Side-chain recognition between a minibinder and a Roadblock/LAMTOR2 domain-containing protein

The target is a Roadblock/LAMTOR2 domain-containing protein, or possibly one domain of it: MDEVLKEILRLEHSKGALVVGRDGLVISSVGMVDLDIDTVGALASSTLGTTEVLGEEAKLGKLDQIILQYKDGIALVQIISDEWILFLMGDRSMNIGMARYVIRKVAPKIVESLTKSF

The starting design is a helical minibinder of 92 residues: SSEKLRRLQAITKALINRSRAVQKALPEEEQENFTDVFIKLNKINKMLREVAVTGDEELANEVVEFLKIAAREAAGLGVETGDILAELEELS

The predicted pose of the binder on its target:
Amino acid sequence: MDEVLKEILRLEHSKGALVVGRDGLVISSVGMVDLDIDTVGALASSTLGTTEVLGEEAKLGKLDQIILQYKDGIALVQIISDEWILFLMGDRSMNIGMARYVIRKVAPKIVESLTKSF
Amino acid sequence: SSEKLRRLQAITKALINRSRAVQKALPEEEQENFTDVFIKLNKINKMLREVAVTGDEELANEVVEFLKIAAREAAGLGVETGDILAELEELS
């Protein structure tokens, strides 16, 4: 699992990644230097839940992903299964299209790794 | 019972917090040894949410047994769990 997350960080300008449960519990992390991963994970999960409700209330259907652009960085919150969330962050130069492509490639590997733990 | 549920929720939170603290104190290469513990704790949280909705006492008893397993695994990684295991025996 952590090996798969390390693969994501080969993406140019990426800075960190988390695998988080829907309840906000961080399962695995890479590259989150000097960050409170528990707080980031909980906030990513909460943000996802609120954003799902927004989409339902606005009649936009099911949420696909959240892309957040900040002054100094980009974050993506991606549902990768019914229970698991992938959080990816990078600097402003991170290519969102490439990030989405890399996530699509590695998400099945992450889910497979999590399933084997039971 | 709602008291049993509250105690199990408190135990689960304590085990998560202690496991994270020990994990953060380890070299990066050893931190991934906690992944399986956190996967189990995630499942336990999901089961507790179901107990809260349904009041299913058999499911609550299953949570007790899964928490013992997770606590013993965490203990093998250096987490202090003696008080947690004692309380889980009380709830058995």
């Amino acid at each position: 699992m952590d090996e798969v997350l390390k693969e994501i960080l080969r993406l140019e300008h990426s800075k960190g990644a988390l695998v988080v449960g829907r309840d906000g519990l961080v399962i695995s992390s890479v590259g989150m230097v000097d960050l409170d991963i528990d707080t980031v994970g909980a906030l990513a999960s909460s943000t996802l839940g609120t954003t799902e409700v927004l989409g339902e209330e606005a009649k936009l259907g099911k949420l696909d992903q959240i892309i957040l652009q900040y002054k100094d960085g980009i974050a993506l919150v991606q549902i990768i299964s019914d229970e698991w969330i992938l959080f990816l962050m990078g600097d402003r130069s991170m290519n969102i299209g490439m990030a989405r492509y890399v996530i699509r490639k590695v998400a099945p590997k992450i889910v497979e790794s999590l399933t084997k733990s039971f | 019972s709602s008291e049993k549920l509250r105690r199990l929720q408190a135990i689960t939170k304590a085990l998560i917090n202690r496991s994270r603290a020990v994990q953060k104190a380890l070299p990066e290469e050893e931190q991934e040894n906690f992944t399986d513990v956190f996967i189990k704790l995630n499942k336990i949280n999901k089961m507790l949410r179901e107990v809260a909705v349904t009041g299913d006492e058999e499911l609550a008893n299953e949570v007790v047994e899964f928490l013992k397993i997770a606590a013993r695994e965490a203990a093998g990684l250096g987490v202090e769990t003696g008080d947690i295991l004692a309380e889980l025996e009380e709830l058995s």

The site on the target combines nonpolar side chains, including L25, I27, I37, W84, L114 and F118, with the acidic D2, D23, D38 and E83. The binder's first helix lies against L25, I37 and D38, while its second meets D23, I27, W84 and the end of the target chain. Every structure here is computed, and every statement about binding is inferred from those models without measurement.

The first trial makes E57K in the starting design, at a position in helix 3 with no lasting target contact. The variant is predicted to bind no differently from its parent. The lysine also stays clear of the target, which probably explains why reversing the charge matters so little. The starting design remains the current lead.

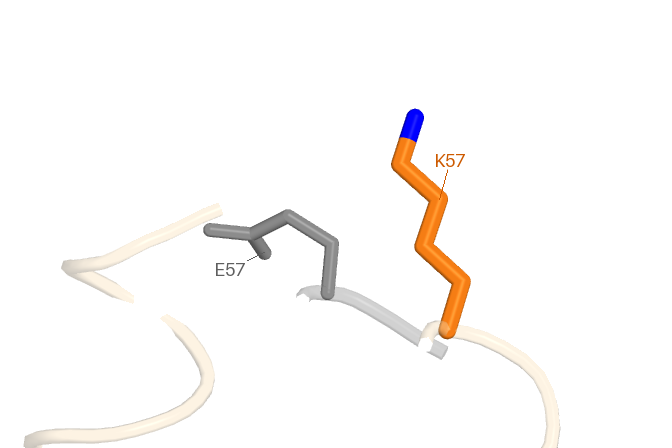
E57K, with the old side chain gray and the new one orange; target residues, blue in the close-ups, are too distant to appear here. Only one of the repeated predictions is pictured each time, with dashes for its possible hydrogen bonds; a bond that most other predictions lack is treated as absent in the text.

The mutation I16N replaces a helix 1 isoleucine that rests against the target's L25. The variant's modelled binding falls far below that of the current lead, and it cannot be placed reliably on the target. A polar amide is likely a poor substitute for the hydrocarbon that covers the leucine.

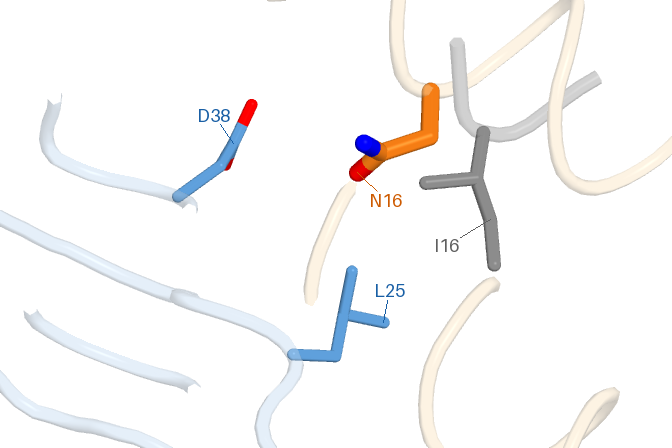
I16N, shown with target residues L25 and D38.

Next door, N17E alters a binder residue that makes no consistent contact. Predicted affinity stays about the same, and the mutation is not kept. The glutamate finds no partner either. Binder K40 gains a hydrogen bond to the backbone of target S117, as it does with E57K, without evident benefit.

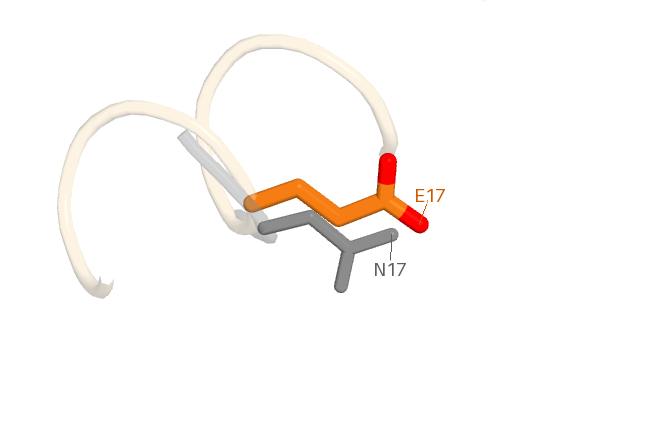
N17E, with no target residue near enough to draw.

In helix 2, K43R exchanges a lysine lying against the target's F118 for arginine. Compared with the current lead, it is predicted to preserve affinity. Arginine keeps the contact, and binder K46 now touches target E83. Either long side chain seems able to lie along the aromatic ring, and lysine stays.

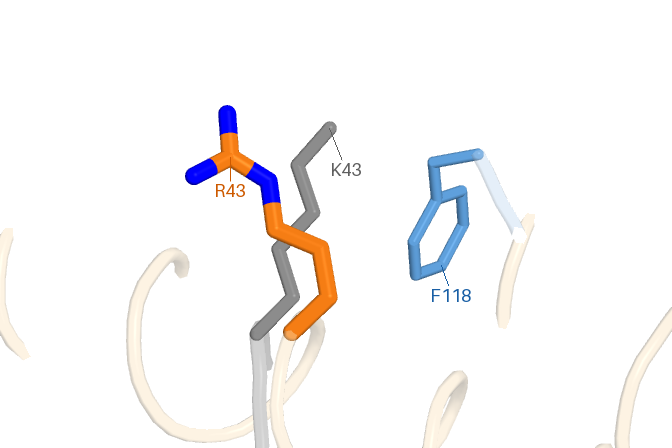
K43R beside target F118.

The mutation E32K reverses the charge of a helix 2 glutamate that touches the target's D2, another acid. The variant is expected to bind about as well as the current lead. Lysine still touches D2, but removing the like-charge pairing brings no gain, so that repulsion appears to cost little. E32 is retained.

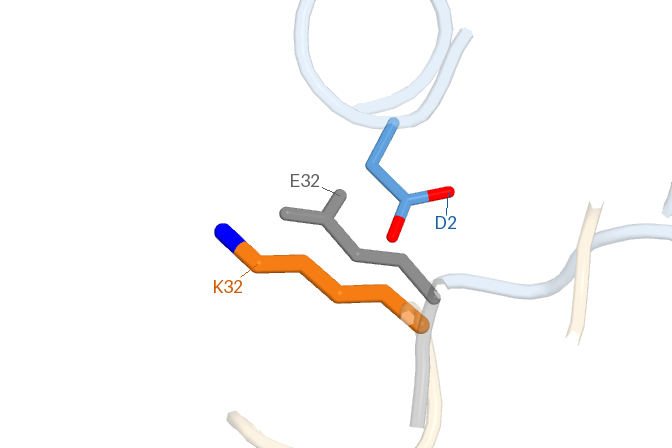
E32K beside target D2.

In helix 3, F66K replaces a phenylalanine that has no stable contact with the target. The variant's predicted binding outperforms that of the starting design, and it becomes the current lead. K66 reaches the target's F118, and binder N42 comes against target E83. The gain could come from these contacts or from removing the bulky ring.

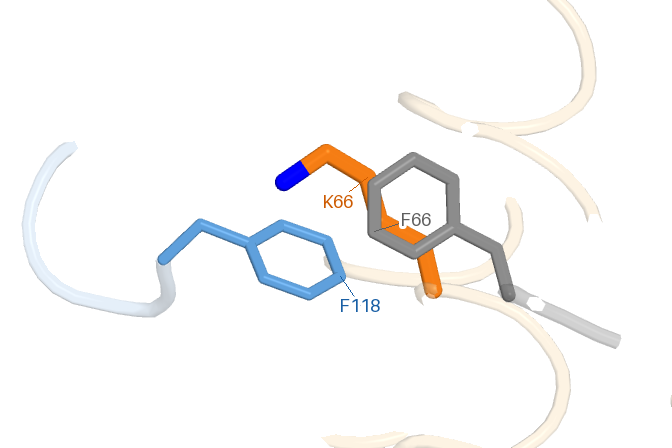
F66K beside target F118.

With K66 in place, T35S removes a methyl group from a helix 2 threonine that touches the target's M1. Predicted affinity goes down. Serine only grazes target D2, I27 and S28, suggesting that threonine's extra bulk helps seat the helix. New contacts elsewhere, from binder K46 to target E83 and binder I69 to target F118, do not compensate.

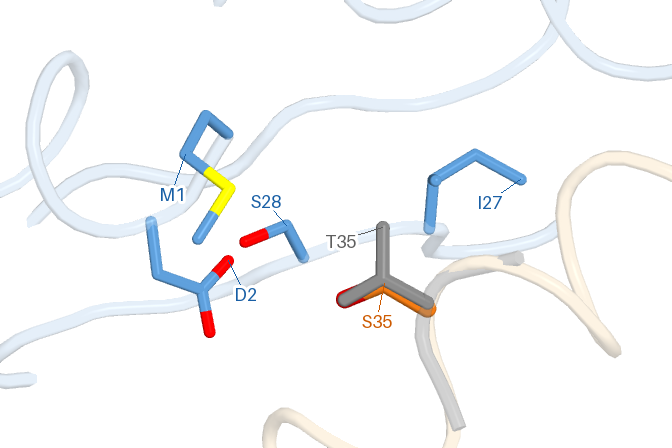
T35S among target residues M1, D2, I27 and S28.

The mutation E32I puts a branched hydrocarbon in place of the glutamate beside target D2. Relative to the current lead, it is predicted to reduce affinity. Isoleucine still touches D2, while binder N42 loses contact with target E83. A nonpolar group may suit this acidic neighbour less well than flexible, readily hydrated glutamate or lysine.

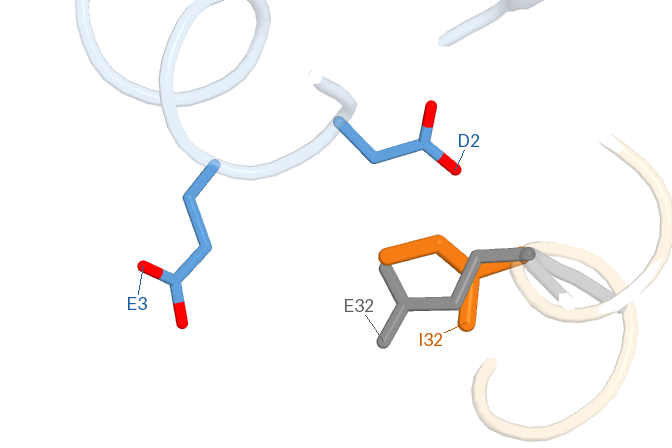
E32I with target D2 and E3.

The next trial, F38E, changes a helix 2 phenylalanine that sits against the target's I27. The variant is predicted to be a far weaker binder than the current lead, and no dependable bound arrangement emerges. The likely cost is the loss of aromatic packing, together with pressing a charge against a nonpolar surface.

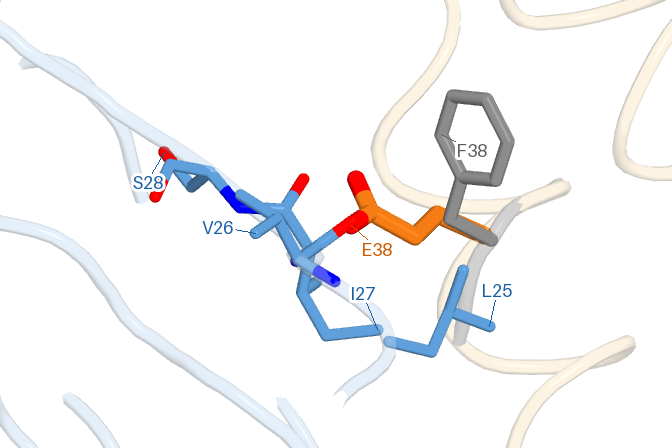
F38E superimposed on the earlier design's pose, with target L25, V26, I27 and S28.

With E32H, histidine replaces the binder glutamate next to target D2. In modelled binding, the variant underperforms the current lead. Histidine nevertheless forms a hydrogen bond to D2, and binder N42 trades packing against target E83 for a hydrogen bond to D23. These contacts do not readily explain the loss. Position 32 may prefer a long charged side chain, although lysine was tried on an earlier lead.

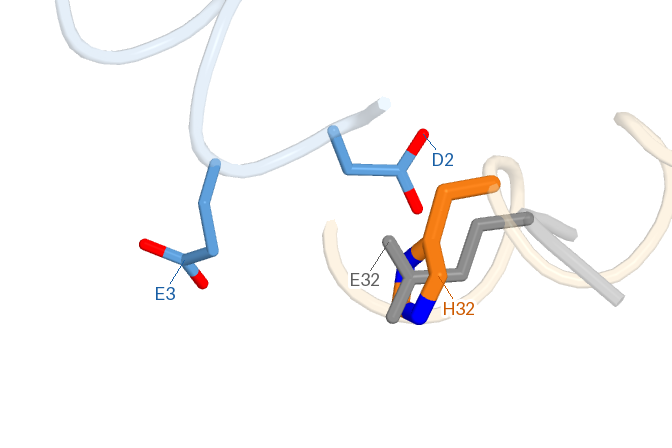
E32H with target D2 and E3.

The mutation K40W replaces a helix 2 lysine that touches target F118 and donates a hydrogen bond to the backbone of S117. Computed affinity is essentially unchanged, and lysine is kept. Tryptophan maintains the F118 contact without the hydrogen bond, so either that bond is worth little or the larger ring offsets its loss.

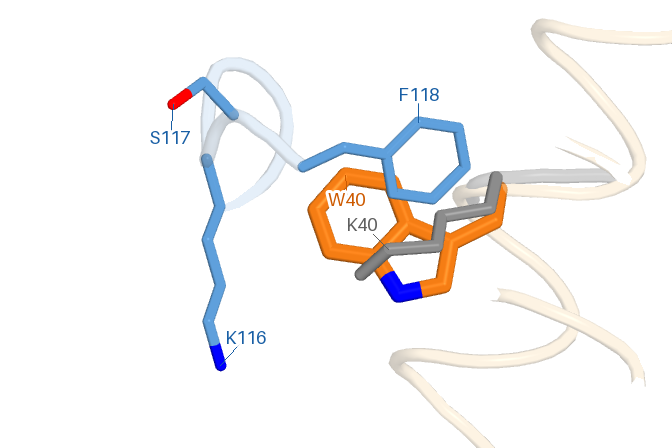
K40W with target K116, S117 and F118.

In helix 1, R20D replaces an arginine that forms a salt bridge with target D38 and a hydrogen bond to the backbone of V26. It is predicted to reduce affinity greatly, leaving no trustworthy model of the complex. Aspartate is short, cannot donate that hydrogen bond, and probably repels D38.

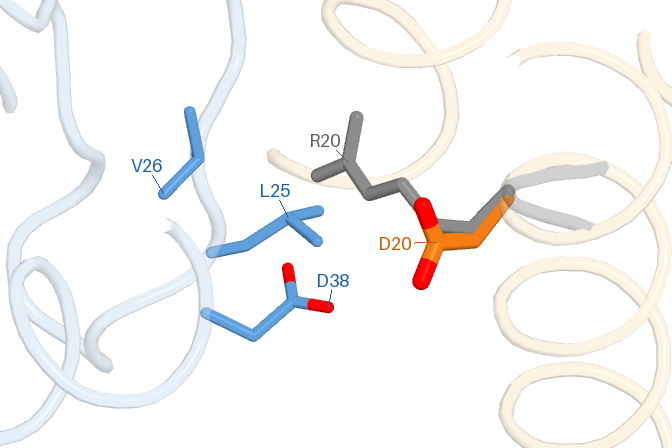
R20D superimposed on the earlier design's pose, with target L25, V26 and D38.

The mutation K66A trims the helix 3 lysine that touches target F118. The variant is predicted to bind much like the current lead, although alanine makes no lasting target contact. The earlier gain from F66K therefore seems to owe more to removing phenylalanine than to adding lysine. The contact between binder N42 and target E83 also disappears without apparent cost. K66 is carried forward.

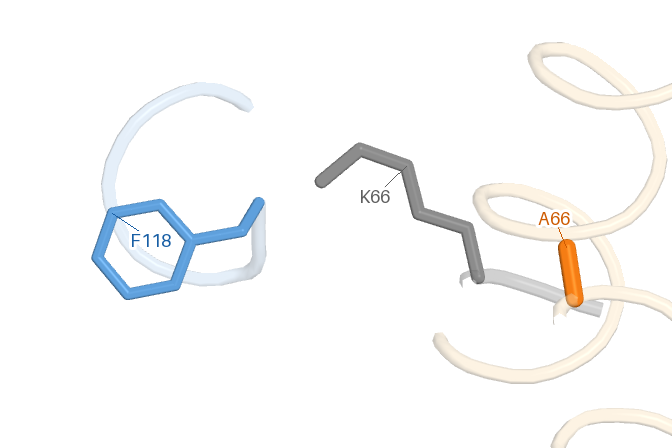
K66A beside target F118.

In helix 2, N42S shortens an asparagine that lies against target E83 and W84 and hydrogen-bonds to E83. The variant's predicted binding far outperforms that of the current lead, which it replaces. Serine hydrogen-bonds to target D23 and still touches W84. Binder K43 gains contact with W84 and a hydrogen bond to the S117 backbone, and binder I44 reaches F118, although binder R49 loses its salt bridge to D23. The smaller residue plausibly lets the helix settle closer to the target.

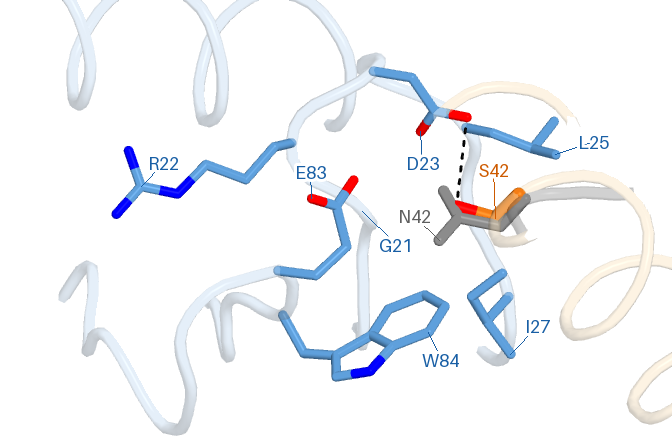
N42S among target G21, R22, D23, L25, I27, E83 and W84.

The mutation S42R puts arginine in place of that serine, between target D23 and W84. Predicted affinity drops sharply. Arginine itself is well connected, touching target G21, L25 and W84 and forming salt bridges with D23 and E83. However, binder F38 loses target L25, and binder K43 loses both W84 and its bond to S117. As with asparagine, extra bulk here seems to spoil the fit of neighbouring residues, and serine stays.

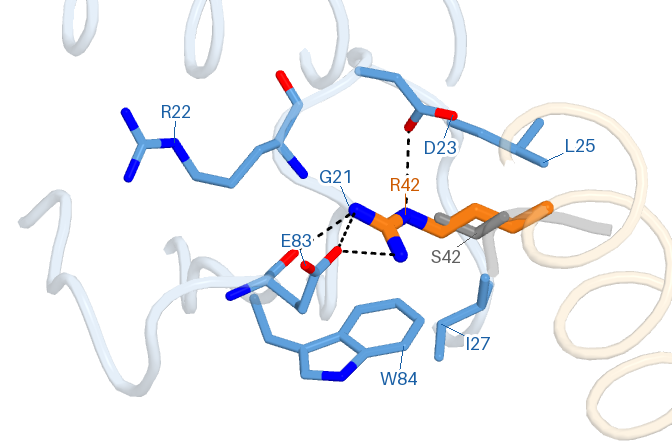
S42R among target G21, R22, D23, L25, I27, E83 and W84.

In helix 1, K24R alters a lysine that forms a salt bridge with target D38. Compared with the current lead, it is predicted to enhance affinity, and it is adopted. Arginine keeps the salt bridge and also lies against target I37. Its longer side chain and flat charged head probably allow both interactions at once.

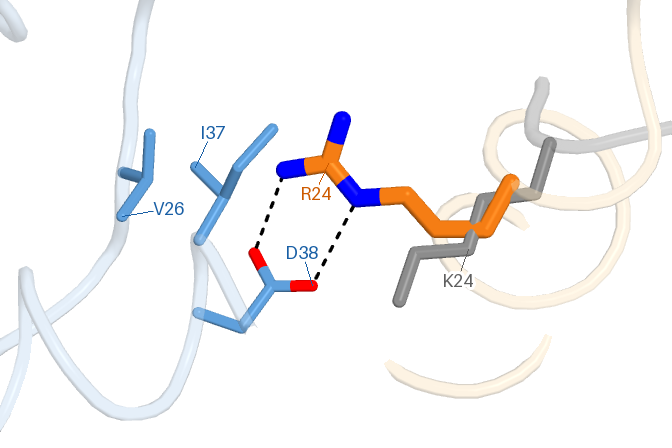
K24R with target V26, I37 and D38.

The best design overall carries K24R, N42S and F66K. Its interface is modelled with confidence, and it is predicted to bind far better than the starting design: SSEKLRRLQAITKALINRSRAVQRALPEEEQENFTDVFIKLSKINKMLREVAVTGDEELANEVVEKLKIAAREAAGLGVETGDILAELEELS

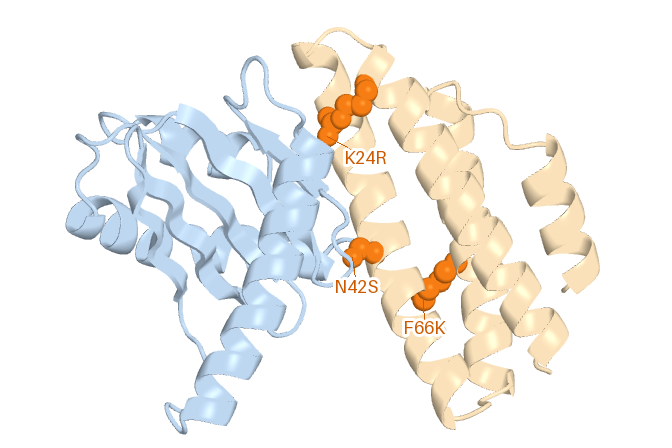
The final complex, with the target pale blue, the binder pale orange, and side chains that differ from the start as orange spheres.

For this target, the predictions favor a binder with nonpolar I16 and F38 covering target L25 and I27, and with arginines at positions 20 and 24 facing target D38. They favor a small polar residue at binder position 42, beside target D23 and W84, and threonine over serine at 35. Binder I39 and K43 also lie against the nonpolar surface, though I39 is untested. Positions 40 and 43 tolerate the large replacements tried, and 66 does well with lysine or alanine in place of phenylalanine. The models argue against asparagine at 16, acids at 20 or 38, isoleucine or histidine at 32, and bulk at 42, even when that bulk brings salt bridges of its own.